Scientist: Which surface does the binder cover? The target is UPF0102 protein HMPREF1863_01494 from Peptoniphilaceae, possibly a single domain of it.

Target sequence: MNLGQVGEELAVRFLKERGHEIVERNFRFAHGEIDIISFHKGVLIFTEVKTRRSERYGRPMEAVDSFKRRQIFTTAEYFLSTQSIRYHSTRFDVIEVFIGEQSMIHYIKNAFNGNDLEA

Starting minibinder: MILKVYAFIIDYKNEENLDIKDLEVEIDEDDTYKTAKKKIKKQVDNDPRLKGWYLFGFFPSDFAGGGLKLKPNQ

Predicted complex (target, then binder):
């Protein structure tokens, strides 16, 4: 596996430990991709995974840029249009995986939402 | 005490080839990340199924230790 694939594997394990059901991985539509789609307590959650080999200066890691957010939103809309999954709400999360001497995970719930993406 | 970990390993022959392994390691209550890494490294190096791989890092599993924590490095 490459670094990003290892980071995603850890992110999946991390979400499962927190009670998420993994619905889909690496879901693609057009030019967008969603790394993990999970379901937890009635919430359908679209998660972007960022992996680094070491912790960098500054906290937190940089937010997902507007172009990437738009691609994720479009891809999530397509997923929802083709699925009959029952859910109460949707959420867009980010997981930051740092792999090094002291490996770490930063889970950023609700990192952005559909209202922010519509601008 | 038994610590469950997600161990990050690297192929000796190709440092772009990584893997993640679910391992259990026996540790002491006062162990630091550094000490725990040394114990995990010994376990990886002695495992014939992992010949040709070396430990790069690890992440403690939340479900394995029931709240078990490692001490910060010195």
């Amino acid at each position: 596996m490459n670094l990003g694939q290892v980071g995603e594997e850890l992110a999946v394990r991390f979400l499962k430990e927190r009670g998420h059901e993994i619905v889909e991985r690496n879901f693609r539509f057009a030019h967008g991709e969603i790394d993990i789609i999970s379901f937890h307590k009635g919430v359908l959650i679209f998660t972007e995974v960022k992996t680094r080999r070491s912790e960098r200066y500054g906290r937190p890691m940089e937010a997902v840029d507007s172009f990437k957010r738009r691609q994720i939103f479009t891809t999530a809309e397509y997923f929802l249009s083709t699925q009959s999954i029952r859910y109460h709400s949707t959420r867009f999360d980010v997981i930051e995986v740092f792999i090094g001497e002291q490996s770490m995970i930063h889970y950023i719930k609700n990192a952005f939402n559909g209202n922010d993406l519509e601008a | 005490m038994i610590l469950k970990v997600y161990a990050f390993i690297i192929d000796y022959k190709n440092e772009e080839n990584l893997d993640i392994k679910d391992l259990e390691v026996e540790i002491d209550e006062d162990d630091t990340y550094k000490t725990a890494k040394k114990k995990i490294k010994k376990q990886v190096d002695n495992d014939p199924r992992l010949k040709g791989w070396y430990l790069f890092g690890f992440f403690p599993s939340d479900f394995a230790g029931g709240g078990l924590k490692l001490k910060p490095n010195q």

Colleague: It covers the target's N-terminus, its first helix and the neighboring strands and loop, where hydrophobic side chains lie among charged ones. All structures and outcomes here are computed predictions, untested by experiment. Each variant is compared with the reference, the best design so far.

Scientist: What does Ile20→Lys do in the binder's second strand?

Colleague: It is predicted to destabilize the complex. Ile20 rests against target Glu9, Leu10 and Arg13, whereas the lysine variant cannot be placed reliably. A charge may be unwelcome beside Leu10 and Arg13, though no dependable structure confirms that.

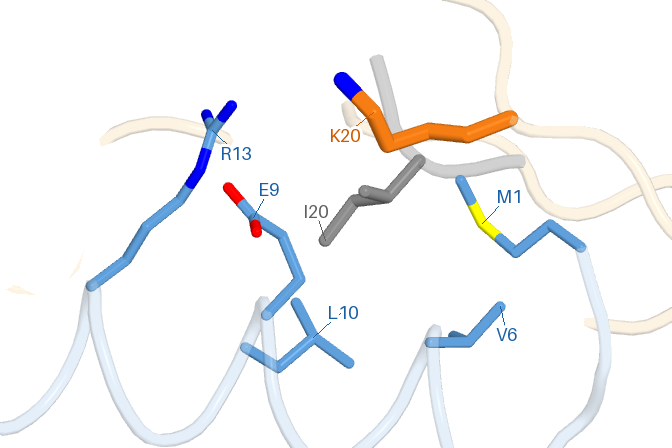
Ile20→Lys near target Glu9, Leu10 and Arg13, with the old side chain gray, the new one orange and target residues blue. Each close-up shows one of several predicted models, with close polar atoms joined by dashes; the text goes by what most predictions agree on, which may be fewer bonds.

Scientist: And Tyr33→Trp, in the binder's first helix?

Colleague: It underperforms in silico. Tyr33 lies against target Gln102. With the larger tryptophan, the binder's placement is uncertain, so contacts cannot explain the loss.

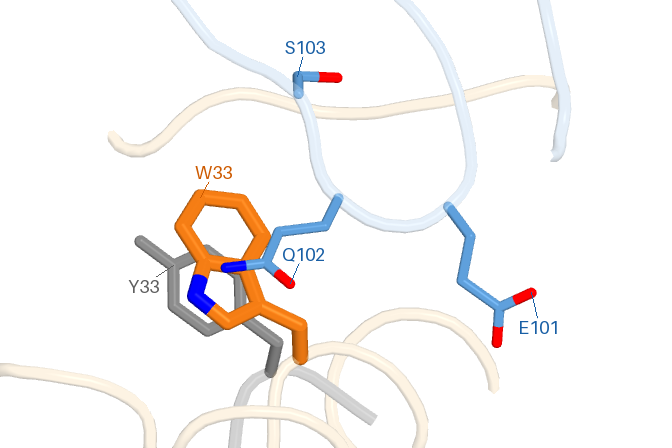
Tyr33→Trp near target Glu101, Gln102 and Ser103.

Scientist: What about Gly57→Asn, in the third strand?

Colleague: That is predicted to be neutral. Glycine only grazes target Gly100 and Ser103, while asparagine hydrogen-bonds to Ser103 and the Gly100 backbone. Elsewhere contacts come and go, including a lost hydrogen bond from binder Tyr6 to target Glu17, so the changes may cancel. Neutral substitutions are not carried forward.

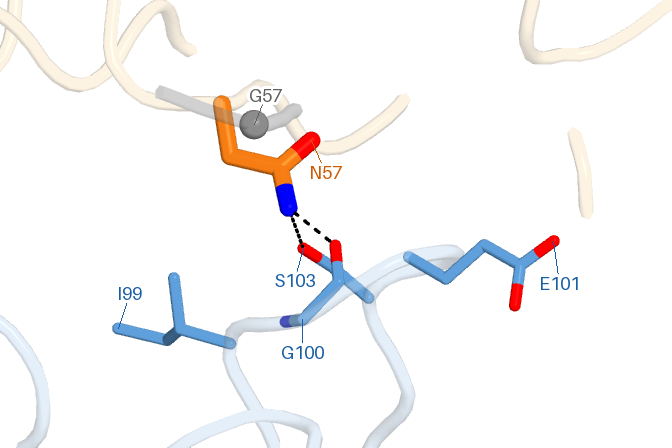
Gly57→Asn near target Gly100 and Ser103.

Scientist: How does the loop substitution Ser61→Asn fare?

Colleague: It is expected to hurt. Serine hydrogen-bonds to target Glu17, which asparagine hardly contacts. The short hydroxyl probably suits that spacing better than the longer amide.

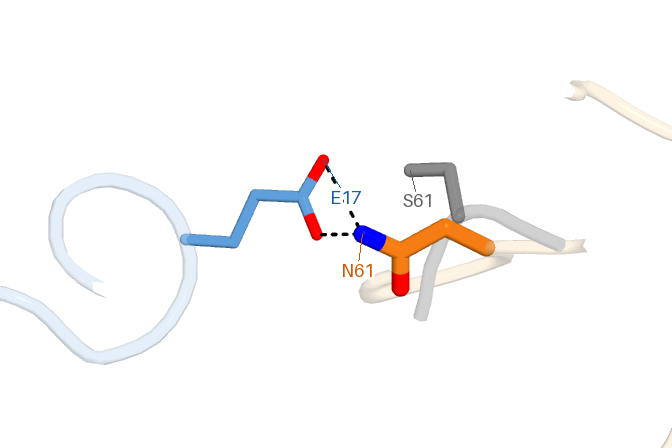
Ser61→Asn near target Glu17.

Scientist: And Phe56→Asp, in the third strand?

Colleague: No change is predicted. The ring sits against target Arg53, Ile99 and Gly100, while aspartate forms a salt bridge with Arg53. Charge pairing may compensate for the lost packing, although other contacts shift too. The starting design remains the reference.

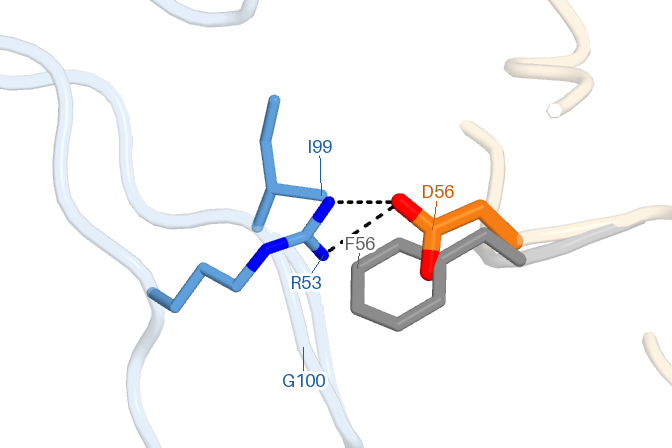
Phe56→Asp near target Arg53, Ile99 and Gly100.

Scientist: What happens with Lys37→Phe, in the first helix?

Colleague: It is predicted to stabilize the complex and becomes the reference. Lysine's salt bridge to target Glu101 gives way to a ring lying against the same residue. Exposed salt bridges often contribute little, since water already satisfies both charges.

Binder Phe58 also gains a backbone hydrogen bond with target Gly100, and binder Lys34 and Phe63 gain packing, while binder Tyr6 and Asn17 lose hydrogen bonds. The benefit may come from closer seating against the target loop.

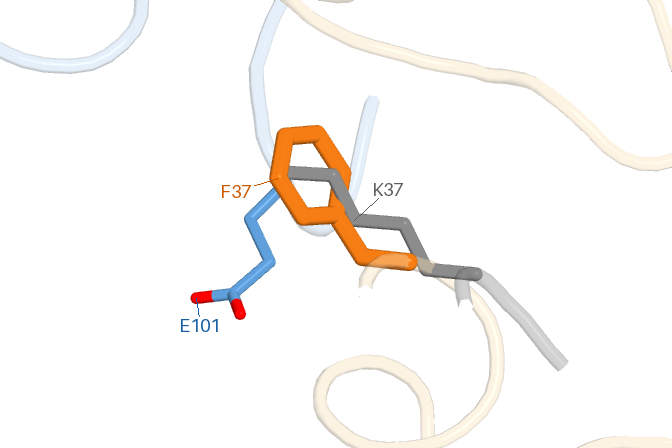
Lys37→Phe near target Glu101.

Scientist: With Phe37 in place, what does Leu18→Ala do in the second strand?

Colleague: It gives a predicted gain and is carried forward. Alanine keeps the backbone hydrogen bond with target Met1 but gives up leucine's contacts with target Asn2 and Leu3. Binder Lys34 also leaves target Glu101. These lost contacts do not explain the improvement.

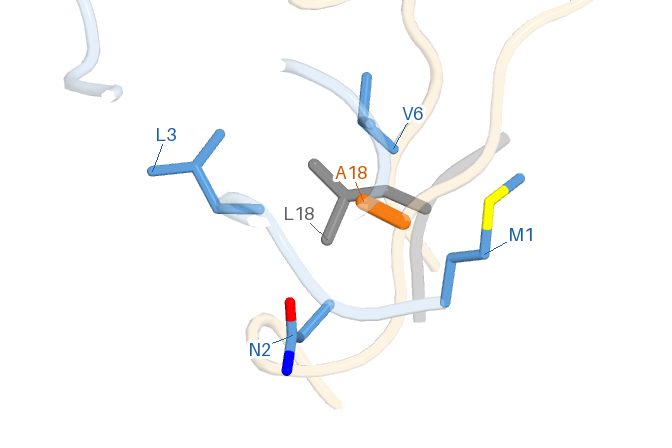
Leu18→Ala near target Met1, Asn2 and Leu3.

Scientist: And Phe8→Val, in the first strand?

Colleague: That variant outperforms the reference in silico and replaces it. Phenylalanine touches target Val6, Leu10 and Ile99, and valine retains Val6 and Ile99. Meanwhile binder Ile20 gains target Val6 and Leu10, and binder Phe59 reaches target Val97, although binder Phe58 loses its contacts with target Gly100 and Glu101. Valine suits strands, and its smaller size may let neighboring side chains settle onto the hydrophobic patch.

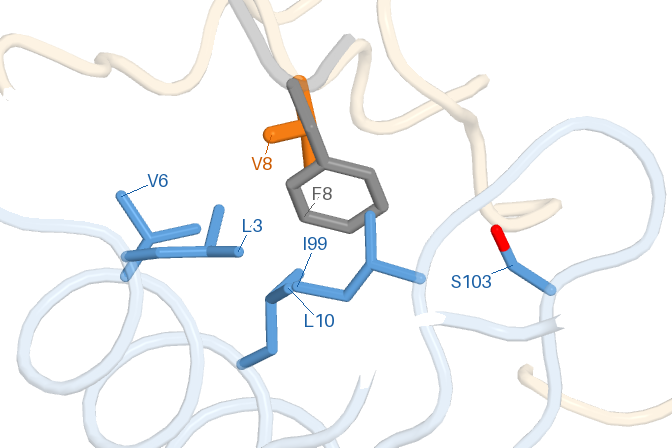
Phe8→Val near target Val6, Leu10 and Ile99.

Scientist: What does the loop substitution Phe63→Gly do?

Colleague: It is predicted to be deleterious. The ring spans target Arg13, Phe14, Glu17 and Ile105, linking helix and strand, whereas glycine merely brushes Glu17. Binder Tyr6 regains contact with that glutamate, apparently too little to replace the ring.

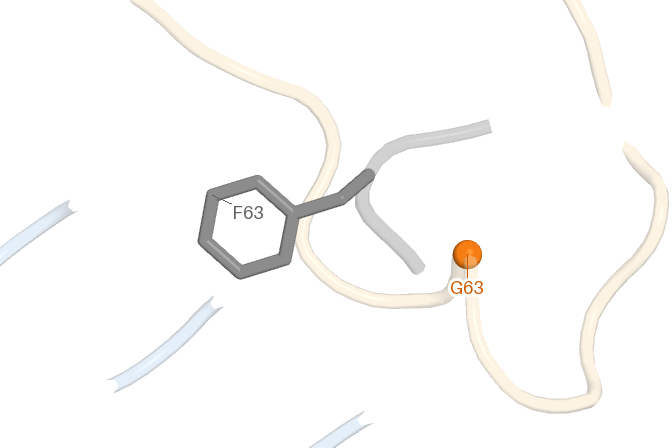
Phe63→Gly, with the old binder superimposed on the new pose.

Scientist: And Phe63→Trp?

Colleague: That is also a predicted loss. Tryptophan keeps target Arg13, Phe14 and Ile105, adds Leu10, and trades packing on Glu17 for a hydrogen bond from its own backbone. The contacts offer no clear cause, though the larger ring might fit less comfortably.

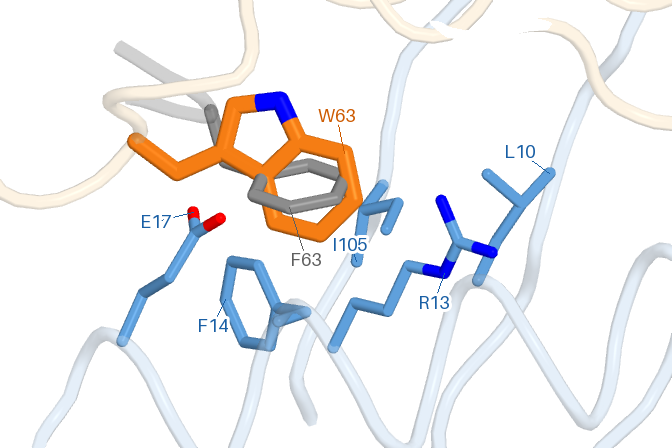
Phe63→Trp near target Leu10, Arg13, Phe14, Glu17 and Ile105.

Scientist: What about Asp62→Met, next door?

Colleague: It underperforms in silico. Aspartate scarcely meets target Glu17, while the methionine backbone hydrogen-bonds to it. Binder Tyr6 and Tyr33 gain contacts too, but binder Phe63 comes off target Arg13. Disturbing that ring may outweigh the additions.

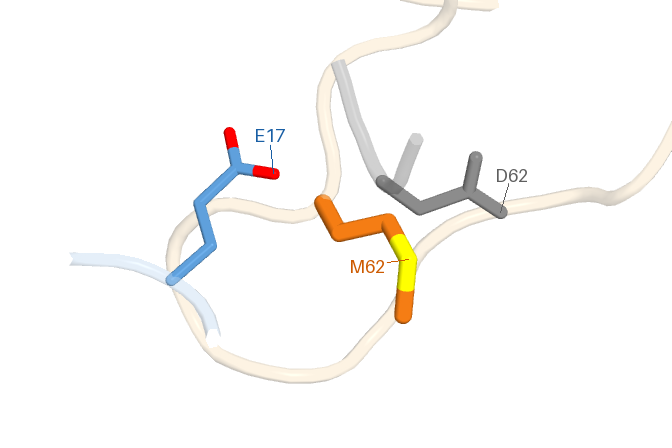
Asp62→Met near target Glu17.

Scientist: How does Phe63→Val compare?

Colleague: It is expected to hurt. Valine keeps only target Glu17, losing Arg13, Phe14 and Ile105. Taken with glycine and tryptophan, this suggests that the site favors phenylalanine's particular size and shape.

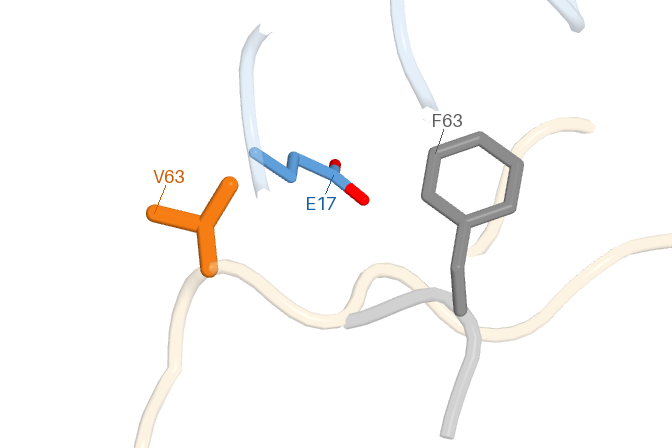
Phe63→Val near target Glu17, with the old binder superimposed on the new pose.

Scientist: And Asp22→Tyr, in the second strand?

Colleague: The prediction is neutral. Aspartate forms a salt bridge with target Arg13, while tyrosine finds no lasting partner on the target. That charge pair therefore seems dispensable.

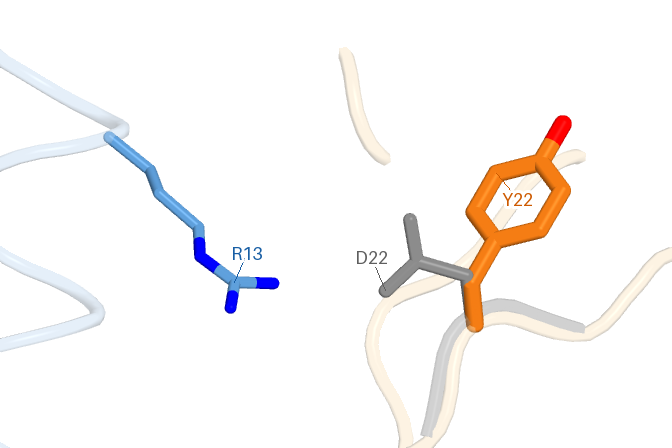
Asp22→Tyr near target Arg13.

Scientist: What does Tyr33→Trp do on the current reference?

Colleague: Here it is predicted to be neutral. Tyrosine now only skims target Gln102, while tryptophan lies against Gln102 and Ser103, with no net benefit. The same substitution is a predicted loss in the starting design, so its effect appears to depend on the rest of the interface.

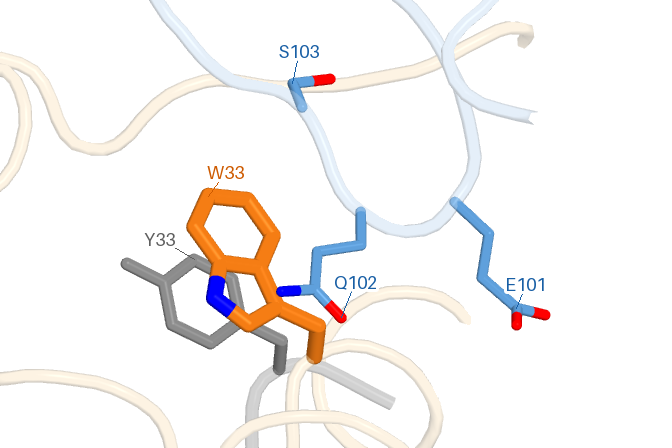
Tyr33→Trp beside target Glu101, Gln102 and Ser103.

Scientist: And Ala18→Val?

Colleague: It performs about the same in silico. Valine keeps the backbone hydrogen bond with target Met1 and adds contacts with Asn2, Leu3 and Val6. Leucine, alanine and valine all make that bond, and extra side-chain packing here seems to earn nothing.

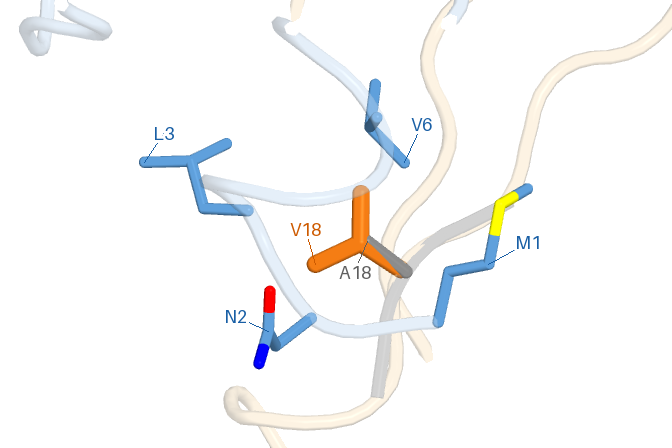
Ala18→Val near target Met1, Asn2, Leu3 and Val6.

Scientist: What about Asn17→Tyr, in the binder's adjoining loop?

Colleague: It is expected neither to help nor to hurt. Both residues make only glancing contact with target Met1, which probably explains the indifference.

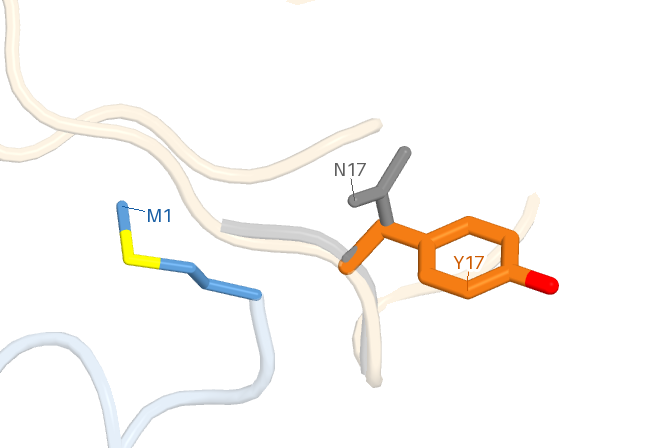
Asn17→Tyr near target Met1.

Scientist: Which design comes out best overall?

Colleague: The one combining Lys37→Phe, Leu18→Ala and Phe8→Val. It far outperforms the start in silico, and its interface is predicted with confidence.

Its sequence is: MILKVYAVIIDYKNEENADIKDLEVEIDEDDTYKTAFKKIKKQVDNDPRLKGWYLFGFFPSDFAGGGLKLKPNQ

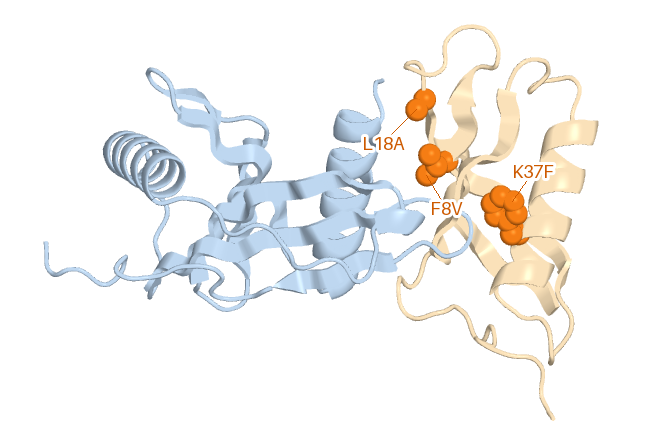
The final complex, with the target pale blue, the binder pale orange and side chains that differ from the start as orange spheres.

Scientist: So what does this target want from a binder?

Colleague: The predictions favor a fitted hydrophobic surface across the target's first helix and neighboring strands. That means a compact Val8 against target Val6 and Ile99, an aliphatic Ile20 against target Val6, Glu9 and Leu10, and Phe63 reaching from target Arg13 and Phe14 to Ile105. Binder Tyr6 and Phe59 add aromatic packing around target Leu10, though no variant tests them.

At the edges, they favor phenylalanine over lysine at binder position 37, and alanine or valine at 18, whose backbone pairs with target Met1. Binder positions 17, 22, 56 and 57 tolerate the substitutions tried, while tryptophan at 33 is neutral at best.

They argue against lysine at binder position 20, asparagine at 61, methionine at 62, a bulky ring at 8, and either shrinking or enlarging Phe63. On this surface, a good fit appears to matter more than added contacts.